A protein surface that combines an exposed strand edge with a greasy patch sets a binder two tasks at once. The backbone needs precisely aligned hydrogen-bond partners, while the nonpolar side chains need a cover that fits their shape. The site here, on the bacterial enzyme phosphopantetheine adenylyltransferase, poses both, with charged residues around its rim.

The target sequence is: MSRTAVYPGTFDPPTLGHMDIIGRAASMFDRLVVGVFTNSAKSPLFSIEERLAIMERETSGLNGRIEVRSAKGLLVDFAASVGAVTIVRGLRNASDFDYEAQMAGINGQLAPDIDTIFLVAEPRLQPISSTLVRDIARGGGSVAAFVTPAVAAELQSRLGA

The starting minibinder, 81 residues long, is: MIEVSFRKEENSLIADFTVREGDEVHQFSIELPYRRDENGRIWILAFIHRGGSDRAFAFAVFLRLMAQEEFQRRIIENIDR

In silico complex, binder last:
Amino acid sequence: MSRTAVYPGTFDPPTLGHMDIIGRAASMFDRLVVGVFTNSAKSPLFSIEERLAIMERETSGLNGRIEVRSAKGLLVDFAASVGAVTIVRGLRNASDFDYEAQMAGINGQLAPDIDTIFLVAEPRLQPISSTLVRDIARGGGSVAAFVTPAVAAELQSRLGA
Amino acid sequence: MIEVSFRKEENSLIADFTVREGDEVHQFSIELPYRRDENGRIWILAFIHRGGSDRAFAFAVFLRLMAQEEFQRRIIENIDR
Repeated sequence: MSRTAVYPGTFDPPTLGHMDIIGRAASMFDRLVVGVFTNSAKSPLFSIEERLAIMERETSGLNGRIEVRSAKGLLVDFAASVGAVTIVRGLRNASDFDYEAQMAGINGQLAPDIDTIFLVAEPRLQPISSTLVRDIARGGGSVAAFVTPAVAAELQSRLGA
Repeated sequence: MIEVSFRKEENSLIADFTVREGDEVHQFSIELPYRRDENGRIWILAFIHRGGSDRAFAFAVFLRLMAQEEFQRRIIENIDR
């Protein structure tokens, strides 16, 4: 029986922490759909088209069946639309724990039939967030420790000239 | 009131919960698979609902405790024993 999971995020940009979770999730399921959400973030650095292209490039070297798709609306509705039985959530720090504790009660009410698993980021990757990456890049700092070289180049191209 | 006990399986710590809310009693288990590196450092890989009470309730309780540094230390101590 083929098992599909969804890994949701904005990926603006993707970080090494995201890539760690994607690689691990892809090994756990027959198919992983990376859902790039066009949520209500007010000023994304990269357009949805740019984020899809970045994610397709960044996942192309990973093992497993990985699909990248744009997503909007409720996560549980997106998961159902792609035939997913599981939502993968990444956890990096204590604020993630508090947020996910609040959301677990809500999501249980909305979609009791969809499983959720939590993957815990490797300790060295835990401090990394897209917000931190964007802040460092806007300030002219190096992001090489936090993103792939290709993503670092995308950030430099967008923000450097 | 929340009671937690721990047991080890091959490469996983199992946390067994009993939660009392008024006259309701909830019981569930969370599995914490882990690895050790060559220096003995522990990396907890995931949190997996093993059974018992509703998964959303179980994770809400568990993740709230994981936000506490003391509970994280209890996790590591029980892996090391």

All the structures here are computed, so every change in binding is a prediction rather than a measurement.

Round 1 tries L45D/A46Y. The binder's loop residue Leu45 uses its backbone to hydrogen-bond with the target's Arg24 and Val120, while Ala46, on the binder's fifth strand, only grazes those residues, Phe118 and Leu119. Computed binding goes down, and the model offers no reliable placement for the binder. A new charge and a bulky ring may be hard to fit where the backbones meet, though their effects cannot be separated.

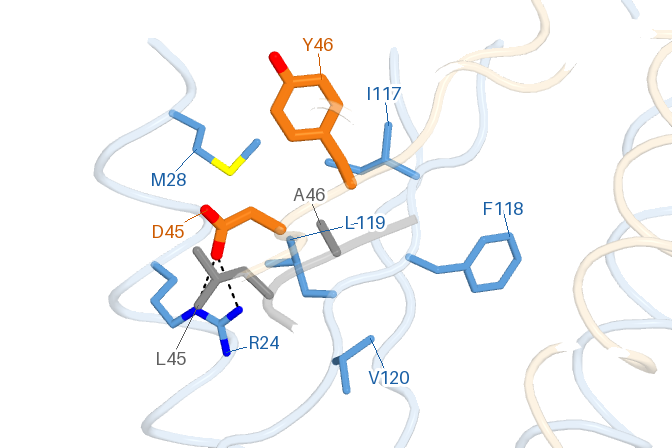
L45D/A46Y near the target's Arg24, Phe118, Leu119 and Val120, with old side chains in gray, new ones in orange and target residues in blue. Dashes in these pictures mark polar contacts in a single prediction; the text goes by what most predictions agree on, which may be fewer bonds.

Round 2 applies I44L/F47I/L63F to the starting design. The binder's Ile44, on its fourth strand, brushes the target's Val120. Phe47, on its fifth, pairs backbones with the target's Phe118 and nestles among Leu91, Phe97, Phe118 and Val120. Leu63, on its first helix, rests against the target's Phe97, Glu100, Ala101 and Phe118.

The modelled interaction holds about steady, and the swaps are not kept. Leu44 behaves as before, Ile47 retains only its Phe118 contacts, and Phe63 additionally reaches the target's Leu91. The binder's Phe59 also meets the target's Ala104. The larger residue at 63 may make up for the smaller one at 47.

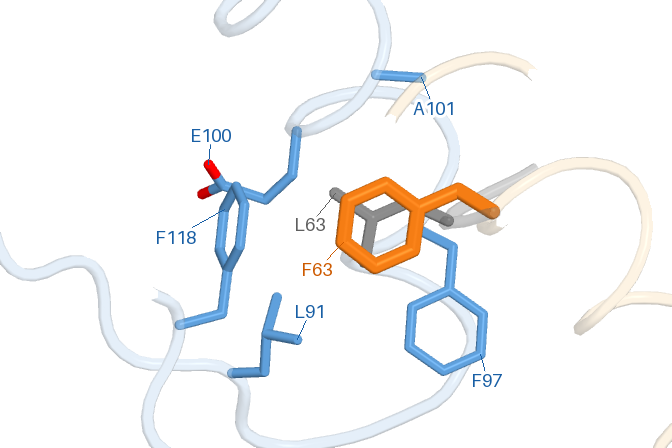
L63F among the target's Leu91, Phe97, Glu100, Ala101 and Phe118.

In round 3, R55K/L63A alters the binder's first helix. Arg55 lies against the target's Asp115 and forms a salt bridge with it, while Leu63 covers the patch around the target's Phe97 and Phe118. The modelled interaction gets weaker. No dependable bound structure emerges, so lost nonpolar coverage and a shorter reach to the aspartate are only possible explanations.

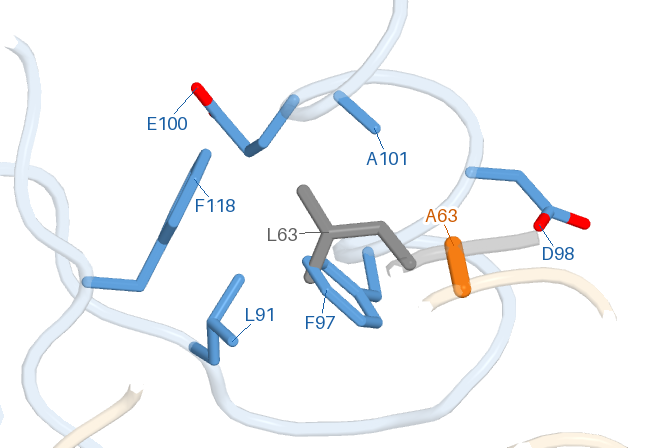
L63A beside the target's Phe97, Ala101 and Phe118.

Round 4 makes L63K/M66Y, replacing the same leucine and its helical neighbor Met66, which leans on the target's Phe97. Computed binding falls, leaving the binder's position uncertain. Burying a charged lysine among aromatic rings is probably costly, although the tyrosine could contribute too.

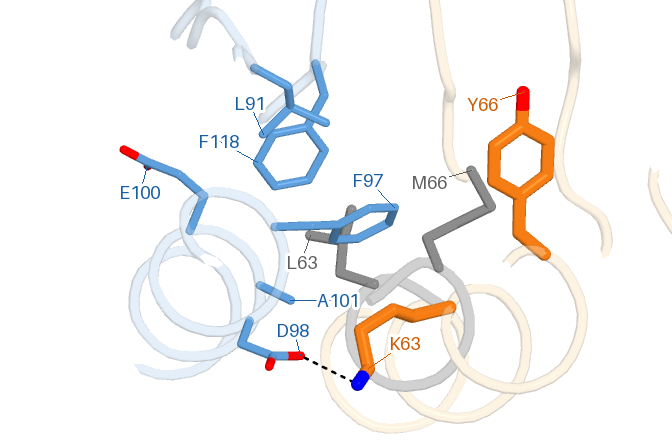
L63K/M66Y with the target's Leu91, Phe97, Glu100 and Phe118.

Next comes W43N/L63W in round 5. Trp43, on the binder's fourth strand, lies across the target's Arg24, Ala121, Glu122 and Pro123 and hydrogen-bonds to the backbone of Val120. The binder's Leu63 sits over the aromatic patch. The result is a weaker modelled interaction, with no trustworthy contacts to inspect. Asparagine likely covers too little surface at one position, and tryptophan may crowd the other.

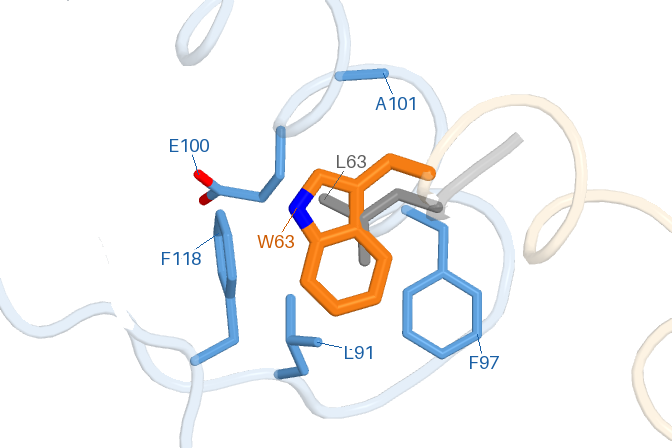
L63W next to the target's Leu91, Phe97, Ala101 and Phe118.

Round 6 introduces L45A/H49F. The binder's Leu45 engages the target's Arg24 and Val120 through its backbone, and His49, on the fifth strand, has no lasting contact with the target. Computed binding goes up, and this design becomes the running best.

Ala45 preserves the backbone bonds, while Phe49 still has no steady partner. The binder's Ile48 now meets the target's Ile117, but its Trp43 loses the hydrogen bond to Val120, and its Arg35 comes near the target's similarly charged Arg24. These mixed changes do not clearly explain the gain, and neither swap can claim it alone.

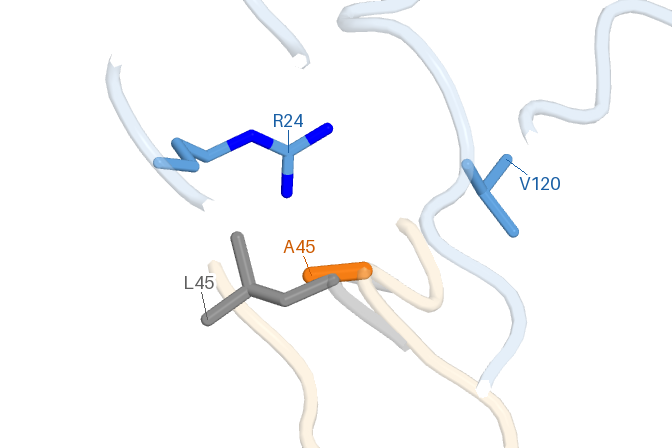
L45A alongside the target's Arg24 and Val120.

Round 7 brings R55K/L63A to this new background. Here the binder's Arg55 hydrogen-bonds to the backbone of the target's Pro112 as well as engaging Asp115, and Leu63 has its original contacts. The modelled interaction weakens. Lys55 keeps only the salt bridge, and Ala63 touches only the target's Phe97. The binder's Phe59 and Phe62 also settle against that ring, and its Ala46 meets the target's Leu119, but these additions apparently fail to repay what the longer side chains supplied.

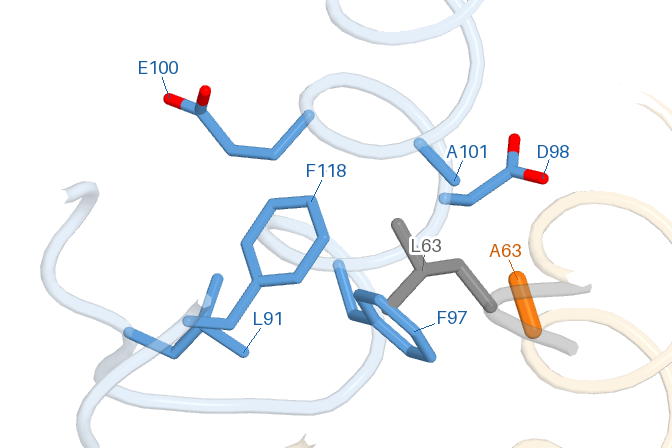
L63A facing the target's Phe97, Glu100, Ala101 and Phe118.

Round 8 combines A45E/F47V/L63I. The binder's Ala45 and Phe47 bond to the target's strand at Val120 and Phe118, while Phe47 and Leu63 share the aromatic patch. Computed binding drops sharply, and the model cannot settle on a bound arrangement. Valine and isoleucine both branch close to the backbone and may cover the patch poorly, with no larger residue compensating as it may have in round 2. The glutamate could also disturb the strand pairing.

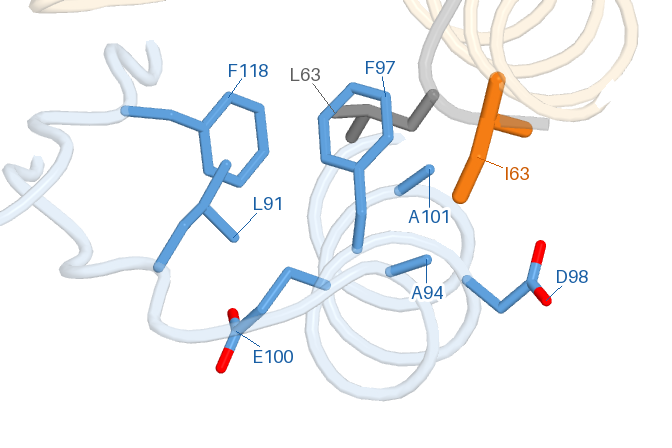
L63I amid the target's Leu91, Ala94, Phe97 and Phe118.

In round 9 the swaps are R35F/L63A/Q72M. Arg35, on the binder's third strand, sits near the target's Arg24. Leu63 covers the aromatic patch, and Gln72, on the binder's second helix, skims the target's Phe97. The modelled interaction gets much weaker, with no credible placement. Any relief from charge repulsion seems to be outweighed, perhaps by lost packing or a disturbed binder fold.

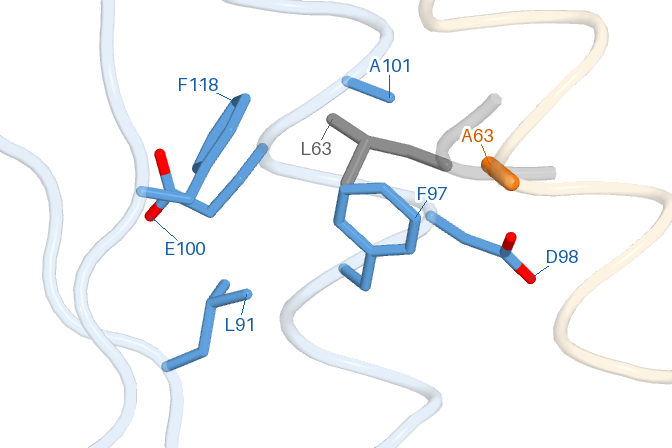
L63A with the target's Leu91, Phe97, Asp98 and Phe118.

Round 10 pairs R55K/F59Y. The binder's Arg55 engages the target's Pro112 and Asp115, and Phe59, a helical turn away, rests on the target's Thr116 and Phe118. Computed binding goes down. Lys55 retains just the salt bridge, while Tyr59 stays against Phe118 and trades its packing with Thr116 for a hydrogen bond to that residue's backbone. The new bond may not repay the lost contacts and the cost of taking polar groups out of water.

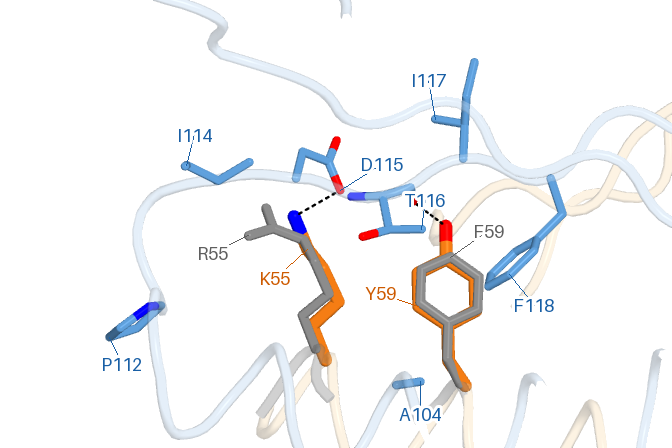
R55K/F59Y near the target's Pro112, Asp115, Thr116 and Phe118.

Round 11 tests I44V/M66R. The binder's Ile44 makes glancing contact with the target's Val120, and its Met66 lies against Phe97. A large fall in computed binding follows, and the bound geometry is unresolved. Placing arginine's charge beside a greasy patch is a plausible cause, though trimming residue 44 might also unsettle the binder's strand.

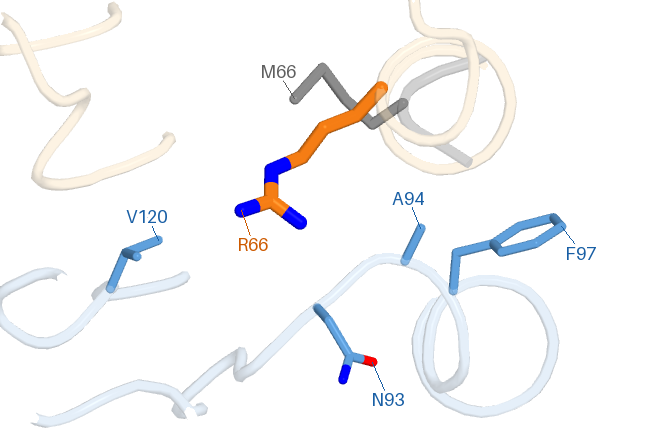
M66R beside the target's Asn93, Ala94, Phe97 and Val120.

For round 12, R55K/A56G/L63A shortens side chains along the binder's first helix. Arg55 reaches the target's Pro112 and Asp115, Ala56 sits against its Gly105, and Leu63 spans the aromatic patch. The modelled interaction comes out weaker. Lys55 holds on to Asp115 but not Pro112, and Gly56 scarcely reaches Gly105. Ala63 touches the target's Phe97 and Asp98, with the binder's Phe62 joining it at Phe97. Thinner packing is a likely reason, and glycine may also loosen the helix.

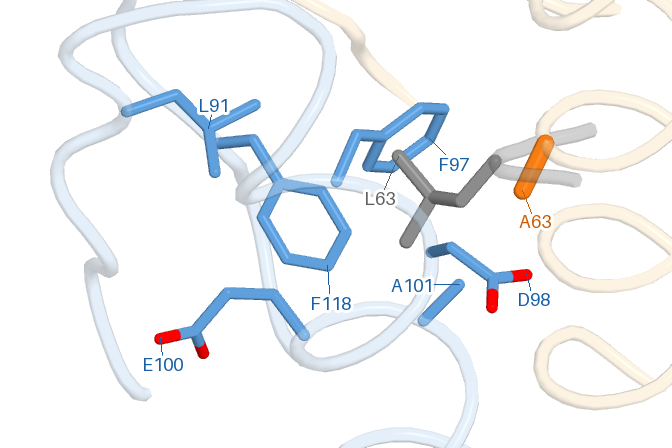
L63A next to the target's Phe97, Asp98, Ala101 and Phe118.

Round 13 tries R55K/F59Y/L63A. In the running best, Arg55 contacts the target's Pro112 and Asp115, Phe59 contacts its Thr116 and Phe118, and Leu63 contacts its Phe97, Glu100, Ala101 and Phe118. The modelled interaction gets much stronger, and all three swaps join L45A/H49F in the running best.

Lys55 keeps the salt bridge and Ala63 touches only Phe97, but Tyr59 now lies along the target's helix at Ala101, Ala104 and Gly105 while still meeting Phe118. The binder's Phe49 reaches the target's Phe97 and Phe118, and its Ala46 meets Leu119. In exchange, the binder's Phe47 lets go of Val120 and its Met66 leaves Phe97.

Rounds 7 and 10 show that, alongside Lys55, neither L63A nor F59Y raises computed binding without the other. A reasonable inference is that removing the leucine opens room for the tyrosine to shift, letting the binder's rings settle more closely onto the target.

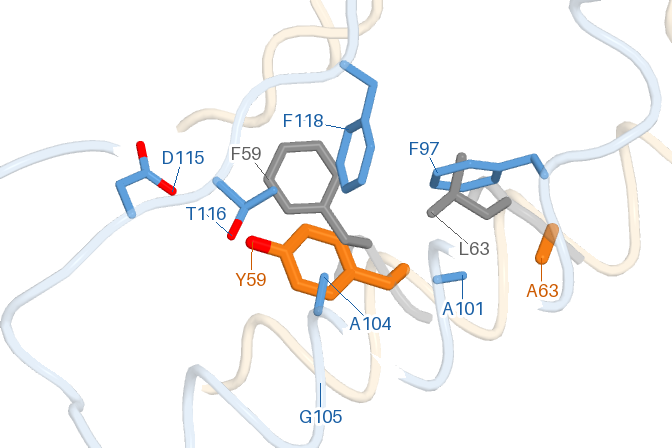
F59Y/L63A among the target's Phe97, Ala101, Ala104, Gly105 and Phe118.

Round 14 makes W43V/Y59L/M66R. The binder's Trp43 covers the target's Ala121, Glu122 and Pro123, its Tyr59 bridges the target's helix and Phe118, and its Met66 now touches Ala94. Computed binding goes down steeply, and no reliable complex is predicted. Removing two broad rings probably leaves gaps, and arginine at 66 again accompanies a large loss, but no swap can be singled out.

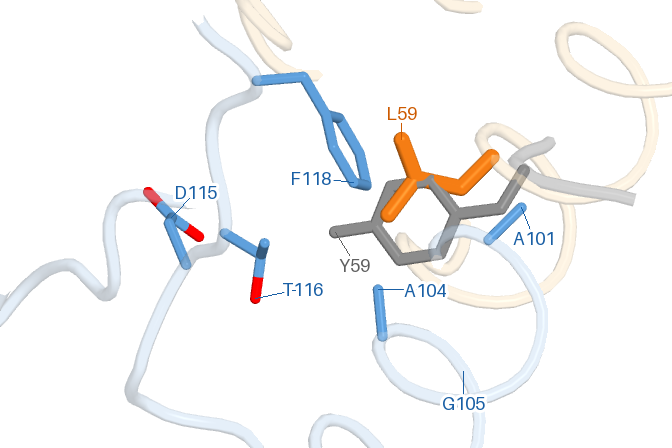
Y59L facing the target's Ala101, Ala104, Gly105 and Phe118.

Round 15 introduces L32M/F49P. Leu32, on the binder's third strand, has no persistent target contact, whereas Phe49 presses against the target's Phe97 and Phe118. The modelled interaction becomes far weaker. Met32 remains uninvolved, and Pro49 touches the target's Ile117 instead of those rings, although the binder's Phe47 regains Val120 and its Met66 regains Phe97. Proline is the likelier cause, since it removes an aromatic surface and tends to distort strands.

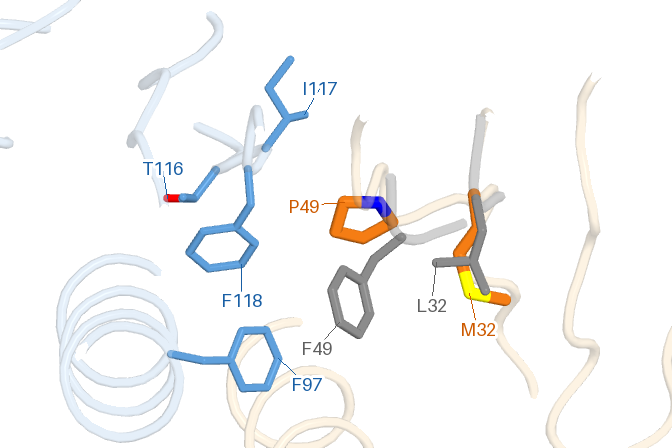
L32M/F49P with the target's Phe97, Thr116, Ile117 and Phe118.

The best design overall comes from round 13. It carries L45A/H49F/R55K/F59Y/L63A, has a confidently modelled interface and is predicted to bind far more strongly than the start.

Its sequence is: MIEVSFRKEENSLIADFTVREGDEVHQFSIELPYRRDENGRIWIAAFIFRGGSDKAFAYAVFARLMAQEEFQRRIIENIDR

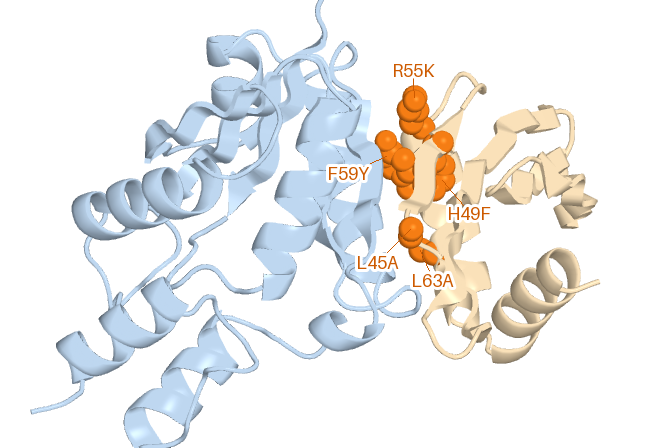
The whole final complex, with the target in pale blue, the binder in pale orange and the side chains changed by L45A/H49F/R55K/F59Y/L63A as orange spheres.

Against this target, the predictions favor a binder that pairs with the exposed strand and covers the neighboring patch with aromatic rings. Binder positions 45 and 47 supply backbone hydrogen bonds to the target's Val120 and Phe118, and alanine is enough at 45. The binder's Phe47 and Phe49 cover the target's Phe97 and Phe118, its Trp43 lies over Ala121 through Pro123, and a positive side chain at 55 meets Asp115. On the binder's helix, the favored arrangement is tyrosine at 59 together with alanine at 63, supported by nonpolar residues at 56, 62 and 66.

The predictions disfavor designs with acidic residues at 45, positive charges at 63 or 66, proline at 49, or smaller replacements for the rings at 43 and 59, although each of these appears only in company with other swaps. They also disfavor shrinking a side chain over the aromatic patch unless a neighbor can take over the surface it leaves bare.